A tryptophan on a β-strand marks this site on a RanBD1 domain-containing protein from Agaricomycetes, among other aromatic residues, basic side chains and two short loops. The binder is an antibody Fv. All structures and outcomes here are computed, and none has been tested experimentally.

Target: MRVKKRQINPAYKVDTTTVVLTGEEDEETIHQVLGKLYVLLLPQNKWTERGTGQLRLNVRRFGGGGARLLMRKEAVLTVILDVTLFPGMKCFLAQDPRYIRFNAIEEGVTIHYSLRW

Starting Fv: VH: QVQLVQSGGEVKKPGASVKVSCKASGYTDDFPFYSWVRQAPGQGLEWMGWIYRLSGTTNYEQKFQGRVTMTTDTSTGTAYMELRSLTSDDTAVYYCARGGWESEDPFSDGLMTVWGQGTTVTVSS VL: DIQLTQSPDSLAVSLGERATINCKSSQSLYDSDNKINYLAWYQQKPGQPPKLLIYWASKRASGVPDRFSGSGSGTDFTLTISSLQAEDVAVYYCQQSYDGIYTFGGGTKVDIK

Here is the predicted structure of the unmutated complex.
Amino acid sequence: MRVKKRQINPAYKVDTTTVVLTGEEDEETIHQVLGKLYVLLLPQNKWTERGTGQLRLNVRRFGGGGARLLMRKEAVLTVILDVTLFPGMKCFLAQDPRYIRFNAIEEGVTIHYSLRW
Amino acid sequence: QVQLVQSGGEVKKPGASVKVSCKASGYTDDFPFYSWVRQAPGQGLEWMGWIYRLSGTTNYEQKFQGRVTMTTDTSTGTAYMELRSLTSDDTAVYYCARGGWESEDPFSDGLMTVWGQGTTVTVSS
Amino acid sequence: DIQLTQSPDSLAVSLGERATINCKSSQSLYDSDNKINYLAWYQQKPGQPPKLLIYWASKRASGVPDRFSGSGSGTDFTLTISSLQAEDVAVYYCQQSYDGIYTFGGGTKVDIK
Repeated sequence: MRVKKRQINPAYKVDTTTVVLTGEEDEETIHQVLGKLYVLLLPQNKWTERGTGQLRLNVRRFGGGGARLLMRKEAVLTVILDVTLFPGMKCFLAQDPRYIRFNAIEEGVTIHYSLRW
Repeated sequence: QVQLVQSGGEVKKPGASVKVSCKASGYTDDFPFYSWVRQAPGQGLEWMGWIYRLSGTTNYEQKFQGRVTMTTDTSTGTAYMELRSLTSDDTAVYYCARGGWESEDPFSDGLMTVWGQGTTVTVSS
Repeated sequence: DIQLTQSPDSLAVSLGERATINCKSSQSLYDSDNKINYLAWYQQKPGQPPKLLIYWASKRASGVPDRFSGSGSGTDFTLTISSLQAEDVAVYYCQQSYDGIYTFGGGTKVDIK
């Protein structure tokens, strides 16, 4: 998977007196890129748009590792991608360099994603 | 440039099976779908099915359900189509095909932009 | 399955004249979510595999001459060759990829009159 490095925008710093729990409080975002997420529907062989937002590569701040890809839809912030990285995970650069393909296993099923960035 | 090279022509007896291979050359495969299409002498094109390379998921035309098996070998970049219980009606040229990427368009899945040269299968008693 | 009916079965057109081929689908091929008509056109010359000409009803594939154009939406589609040339003698097929089961039309043979 190819992830473009981004400088952390100060607007993502949270005031400690206003508690908004995102589930990312124990994670550090090490890469972030704006993109549009697509999911492949089989057997229809159709890519369906799931949403646009920031794709974040998050690692745990403390303890024994674990990293995930997390993506929230712009404005409403609904989670549209939450995938733990695993040793067998495959990422492919598409022929068009603006697309990245990757897969995940969700409830025993392989799900195929494409991100336009 | 992707090129699809198919196995050579075959002559089979009724009741036999045939397995046609299709190998992509010079390509680390980033396009996931292979389709198989056949054409009987003097007839039109007939889609048989597709296989999604990365998961092995297949979708077959109803006419071929139970008689066809499509597989891939990702280590060699080869796709296979096996057709069983052959009859003279299965005499045809068999093509493999796959899509390509169009840089100005989102996804071109379902398109057949690269075709193999065809494999002639003749079924005769 | 979605049926595609091509008309005419064969067509003879004078060199330099317009050729028009129709394809009618038994159900709509329009996907409102992606705003795509899943209809393609292929050209096949004798002894050769098919060649993609038009995809998504109206988009010309890379390297296809400007004289080839596609139009239509929903159930009714047209391939037009604006000025027929000798190398355009072939059989033309429409193909749908709407629901994961693909089908081809019966083909239209184009000859020079």

Binder residues carry H: (heavy chain) or L: (light chain), and target residues have no prefix. Numbering is sequential along each chain. Each variant is made from, and compared with, the baseline: the best design so far.

## Variant 1: Larger aromatics

H:L54Y, H:F107W and H:D109W enlarge a leucine lying against F92, a phenylalanine against Y38 and W47, and an aspartate hydrogen-bonded to W47. Predicted binding is reduced. No reliable pose emerges, so crowding is only a possible explanation.

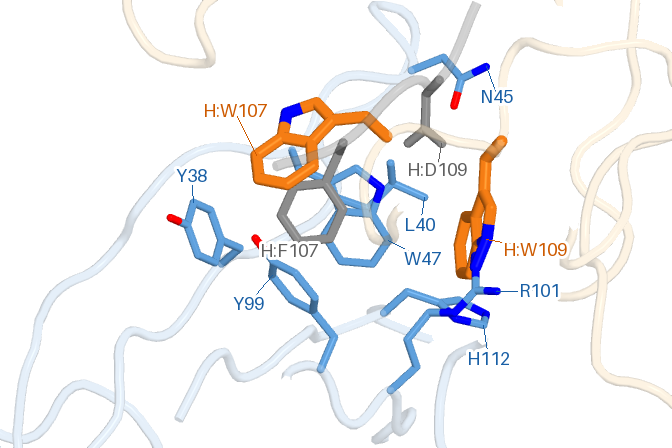
H:D109W and H:F107W near Y38, W47 and R101, with old side chains gray, new ones orange and target residues blue. The close-ups each come from a single predicted structure, whose polar contacts are dashed; a bond that most other predictions lack is treated as absent in the text.

## Variant 2: Positive charges

H:S55R and H:P106K replace residues that graze L42 and H112, and Y99, respectively. The calculation disfavors the pair and leaves the pose uncertain. Added positive charge may suit this partly basic site poorly.

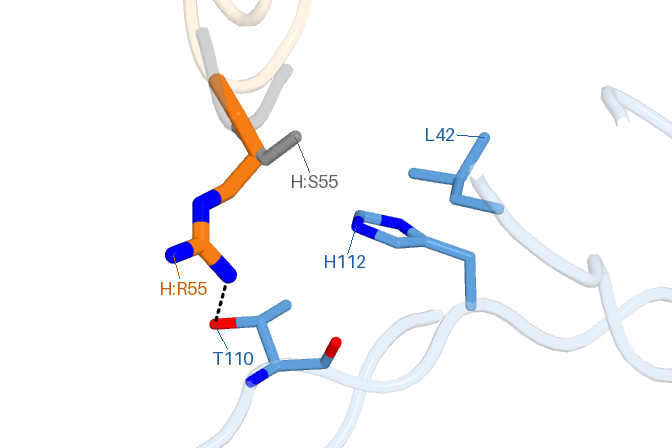
H:S55R beside L42 and H112.

## Variant 3: Aspartate and methionine

H:F33D removes a ring resting on N45, while H:P106M replaces the proline near Y99. Predicted binding is essentially unchanged, and the baseline stays. Without a dependable pose, contacts offer no explanation.

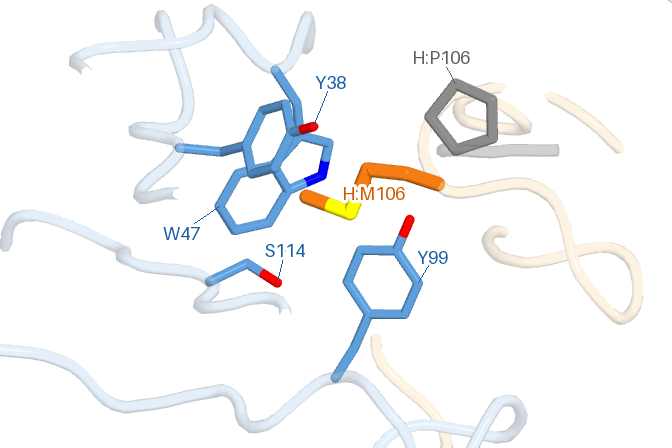
H:P106M with Y38, W47 and Y99.

## Variant 4: Glutamates and a smaller ring

H:F33E, H:W101F and H:S103E alter the ring on N45, a tryptophan against A94, Q95 and R101, and a serine brushing D96. The variant is predicted to bind worse. Its placement is unresolved, though H:E103 could repel D96.

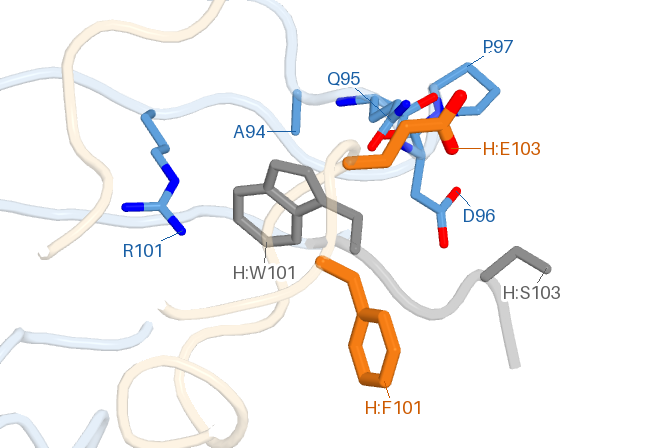
H:W101F and H:S103E overlaid on the baseline pose, near Q95, D96 and R101.

## Variant 5: Trimming CDR-H3

H:W101F again shrinks the ring against A94, Q95 and R101, now with H:E104D, which shortens a glutamate lacking any stable contact. Predicted binding is greatly improved, and both substitutions enter the baseline.

H:D104 meets F92 and A94 and holds R101 through a salt bridge and a backbone hydrogen bond, whereas H:F101 has no persistent partner. The shorter acid plausibly positions its charge well for R101, but the smaller ring may also help by making room.

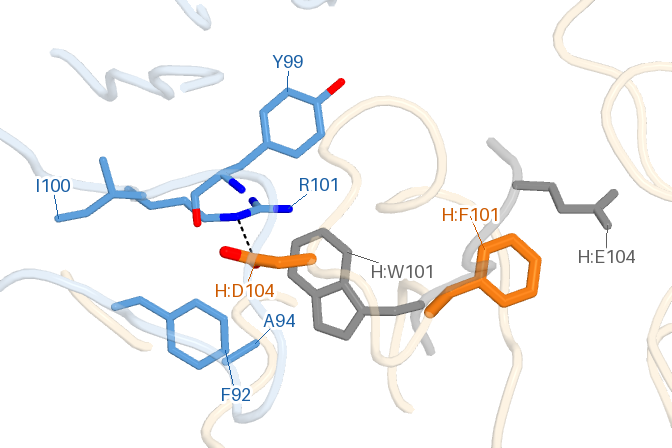
H:E104D and H:W101F near F92, A94 and R101, with the old binder overlaid on the new pose.

## Variant 6: Replacing three rings

H:Y27L, H:Y52Q and H:F107M remove aromatics that touch Q95, H112, and the Y38–W47 pair, respectively. The combination is disfavored by the calculation. In a shifted pose, H:M107 keeps both partners, but H:L27 disengages and H:Q52 only skims H112, suggesting that lost tyrosine packing is the cost.

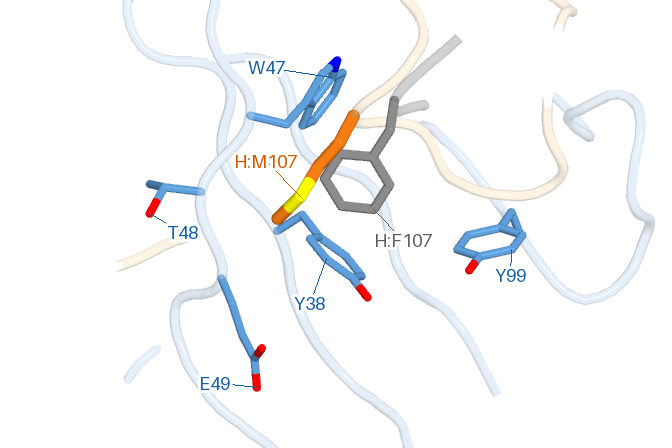
H:F107M beside Y38 and W47.

## Variant 7: The tyrosines alone

H:Y27L and H:Y52Q replace the same rings on Q95 and H112, leaving H:F107 intact. Predicted binding falls sharply, with no trustworthy pose. Comparison with variant 6 implies that H:F107M softens the loss in this background.

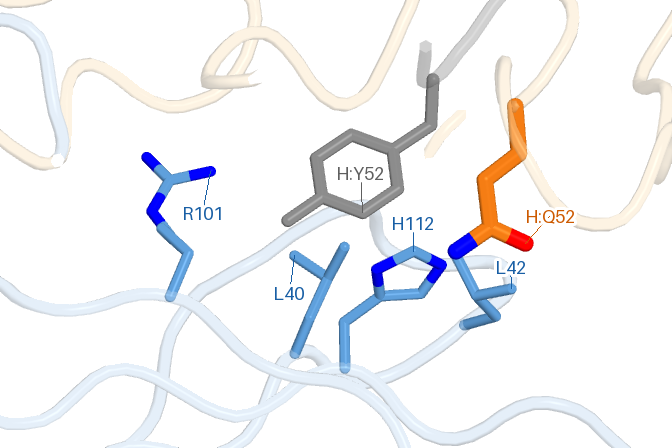
H:Y52Q near L40, L42 and H112.

## Variant 8: Changes in both chains

H:D104E lengthens the acid paired with R101, while L:Y98D and L:G100S replace residues loosely touching the P43–K46 stretch. This variant is predicted to bind worse.

H:E104 abandons R101 for R98. L:S100 contacts P43 and Q44, and L:D98 forms a salt bridge to K46, but L:D31 loses its own. The light chain thus seems to trade one bridge for another without offsetting the loss at R101.

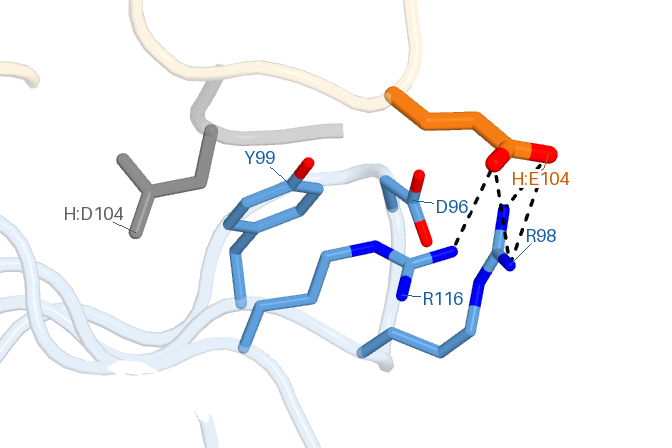
H:D104E near D96, R98 and Y99, with the old binder overlaid on the new pose.

## Variant 9: Lysine, tyrosine and leucine

H:P32K changes a proline against F92 and R101, H:F107Y adds a hydroxyl to the ring on Y38 and W47, and L:Y102L removes a hydrogen-bond partner of N45. The calculation strongly disfavors the set. No pose is credible, although lysine near R101 is a conceivable liability.

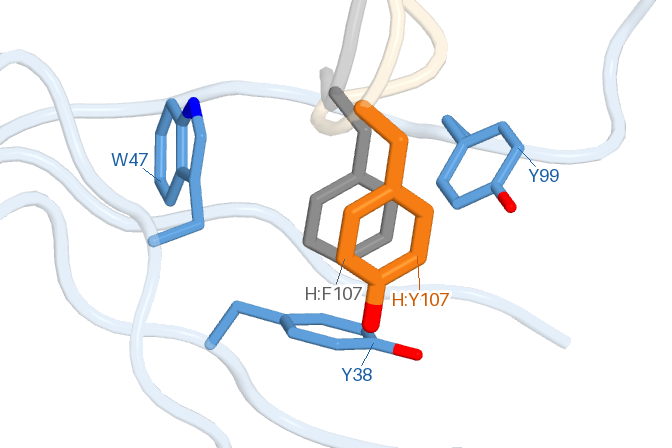
H:F107Y among Y38, W47 and Y99.

## Variant 10: Redistributing bulk

H:P32A trims the proline on F92 and R101, H:S103F enlarges a serine skirting D96, R98 and Y99, and H:D105N neutralizes an acid against Y99. Predicted binding is reduced. The binder shifts: H:N105 retains Y99, but H:A32 loses contact and H:F103 only brushes Q95 and D96, probably poor company for a nonpolar ring.

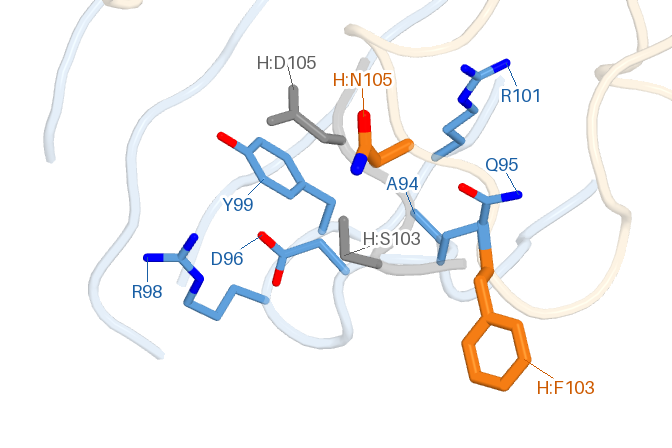
H:D105N and H:S103F near Q95, D96 and Y99.

## Variant 11: More hydrophobic surface

H:D29V and H:Y52W alter residues against F92 and H112, while H:D109Y replaces the acid linking W47 and R101. The result is predicted to bind far worse. Its geometry is uncertain, but tyrosine cannot reproduce the salt bridge to R101, which may contribute.

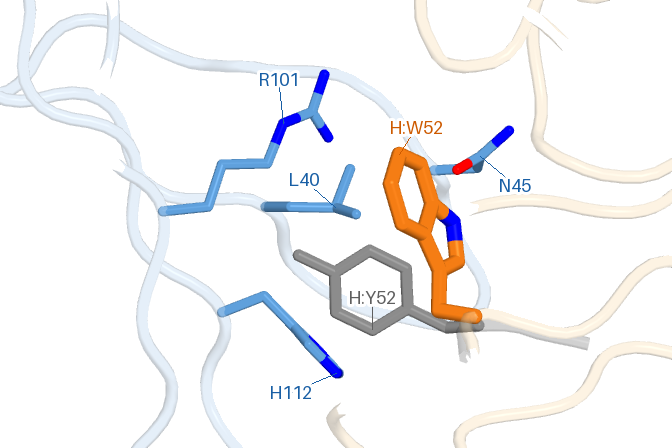
H:Y52W overlaid on the baseline pose, near L40, R101 and H112.

## Variant 12: Alanine, methionine and asparagine

H:P32A and H:F107M change the residues on F92 and R101 and on Y38 and W47, while H:G110N gives a side chain to an unengaged glycine. The calculation favors this variant, which becomes the baseline.

H:N110 hydrogen-bonds to the N45 backbone, H:M107 keeps both aromatic partners, and H:A32 makes no lasting contact. The pose shifts, bringing H:F31 onto R101 and H:F33 onto L42 and N45. The new bond and the repacking may share the credit.

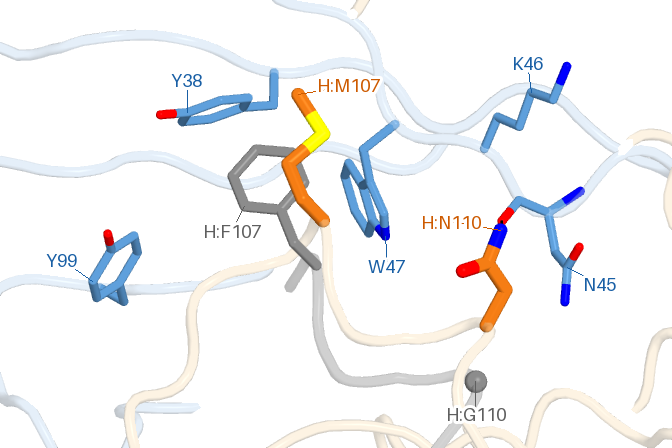
H:F107M and H:G110N with Y38, N45 and W47.

## Variant 13: Two extra methylenes

H:D104E extends an aspartate now touching A94 and bonded to the Q95 backbone, and H:N110Q extends the amide bonded to N45. Predicted binding declines. H:E104 turns toward R98 and Y99, and H:Q110 loses the hydrogen bond, suggesting that the shorter side chains fit better.

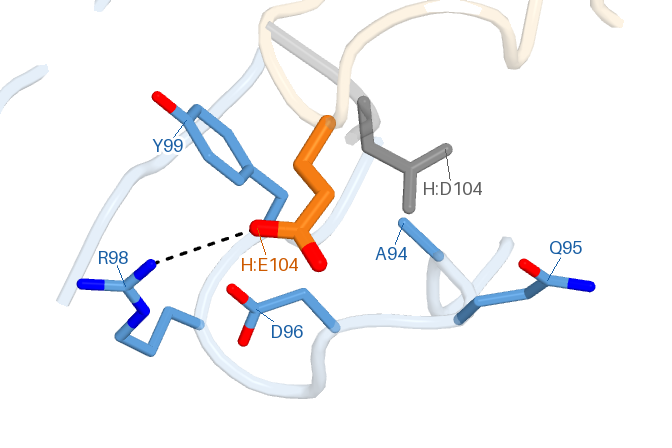
H:D104E near Q95, R98 and Y99.

## Variant 14: Three extra methylenes

H:D104E and H:N110Q again lengthen the partners of Q95 and N45, joined by H:D105E at the fringe of Y99. This set is also disfavored by the calculation. Here H:Q110 keeps its bond and H:E105 gains a backbone bond to Y99. Suspicion therefore falls on H:E104, which again leaves Q95 for R98 and now approaches the like-charged D96.

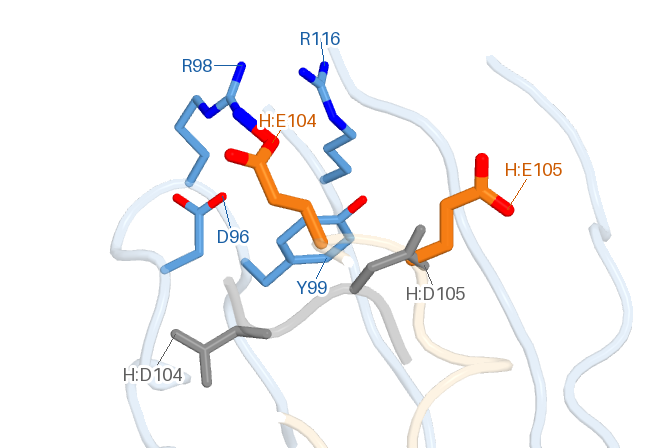
H:D104E and H:D105E near D96, R98 and Y99, with the old binder overlaid on the new pose.

## Variant 15: One ring out, one in

H:Y52Q replaces the ring against L40 and H112, H:D105I the acid grazing Y99, and H:M107F the methionine on Y38 and W47. Predicted binding is improved, and all three are carried forward.

H:Q52 hydrogen-bonds to H112, H:F107 spans Y38, W47 and Y99, and H:I105 has no stable contact. Elsewhere, H:D29 gains a salt bridge to R101 and H:Y27 meets F92. H:Y52Q appears in disfavored variants 6 and 7, so its value may depend on the pose or on retaining H:Y27.

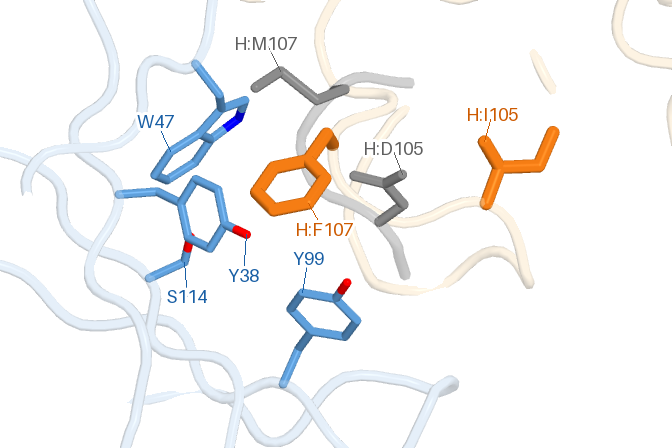
H:M107F and H:D105I with Y38, W47 and Y99.

## Variant 16: A hydroxyl and an amide

H:F107Y modifies the ring among Y38, W47 and Y99, while H:D109Q neutralizes the acid engaging N45, W47 and R101. Predicted binding is greatly reduced. H:Y107 retains only W47, and H:Q109 bonds to N45 and W47 but loses R101. Both poorer aromatic packing and the missing salt bridge probably matter.

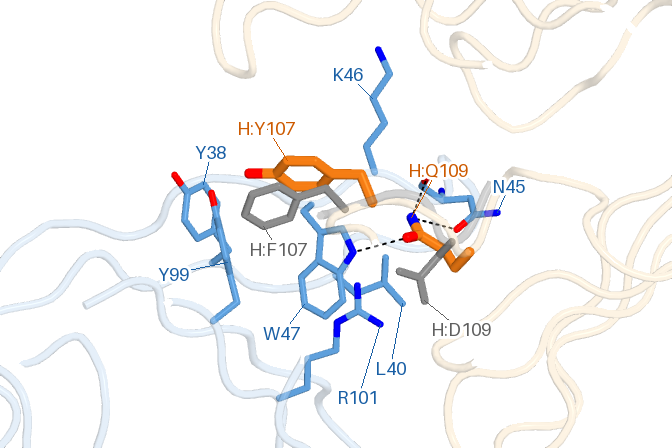
H:D109Q and H:F107Y near Y38, N45, W47 and R101.

## Variant 17: Ring size and a threonine

H:F31W enlarges a ring nestled between K90–F92, R101–N103 and H112. H:F101Y alters one now contacting W47, F92, A94, Y99, R101 and S114, and H:D109T replaces the acid engaging N45, W47 and R101. The variant is strongly disfavored by the calculation.

H:W31 loses K90–F92, H:Y101 keeps only W47 and R101, and H:T109 preserves hydrogen bonds but no salt bridge. The larger rings seem to fit poorly, though their effect cannot be separated from the lost charge.

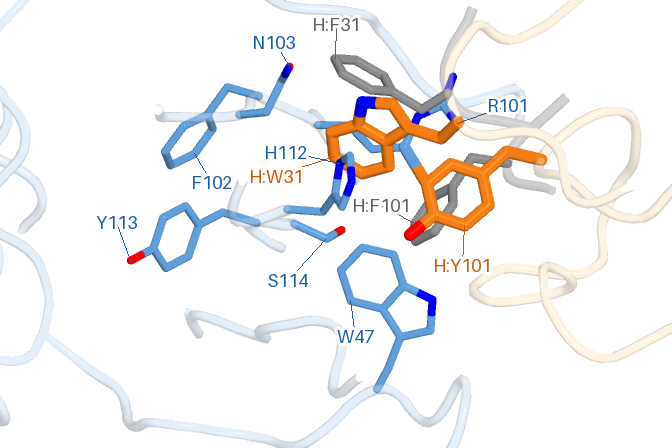
H:F31W and H:F101Y near W47, R101, N103 and H112.

## What the target wants

The best design overall is variant 15, predicted to bind far better than the start. It carries H:P32A, H:Y52Q, H:W101F, H:E104D, H:D105I and H:G110N.

Final Fv: VH: QVQLVQSGGEVKKPGASVKVSCKASGYTDDFAFYSWVRQAPGQGLEWMGWIQRLSGTTNYEQKFQGRVTMTTDTSTGTAYMELRSLTSDDTAVYYCARGGFESDIPFSDNLMTVWGQGTTVTVSS VL: DIQLTQSPDSLAVSLGERATINCKSSQSLYDSDNKINYLAWYQQKPGQPPKLLIYWASKRASGVPDRFSGSGSGTDFTLTISSLQAEDVAVYYCQQSYDGIYTFGGGTKVDIK

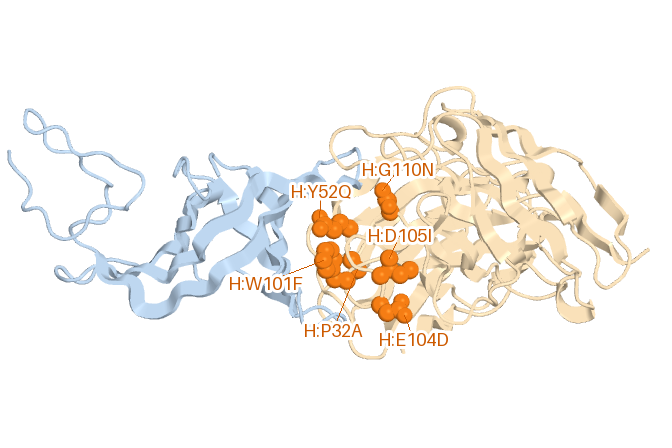
The final complex, with the target pale blue, the binder pale orange and side chains that differ from the start as orange spheres.

The predictions favor phenylalanines at the core: H:F31 across the strands bearing F92 and R101, H:F101 among W47, F92 and Y99, and H:F107 against Y38, W47 and Y99, where methionine also serves. They favor short acids around these rings, with H:D29 and H:D109 pairing with R101, and aspartate over glutamate at H:104.

Polar partners complete the modelled interface. H:Q52 bonds to H112, H:N110 and L:Y102 bond to N45, and L:D31 pairs with K46.

The calculations discourage enlarging or hydroxylating the core phenylalanines, removing the charge at H:109, and adding basic residues to the heavy-chain loops. Because the substitutions come in groups and the pose moves, these preferences are inferences that depend on their context.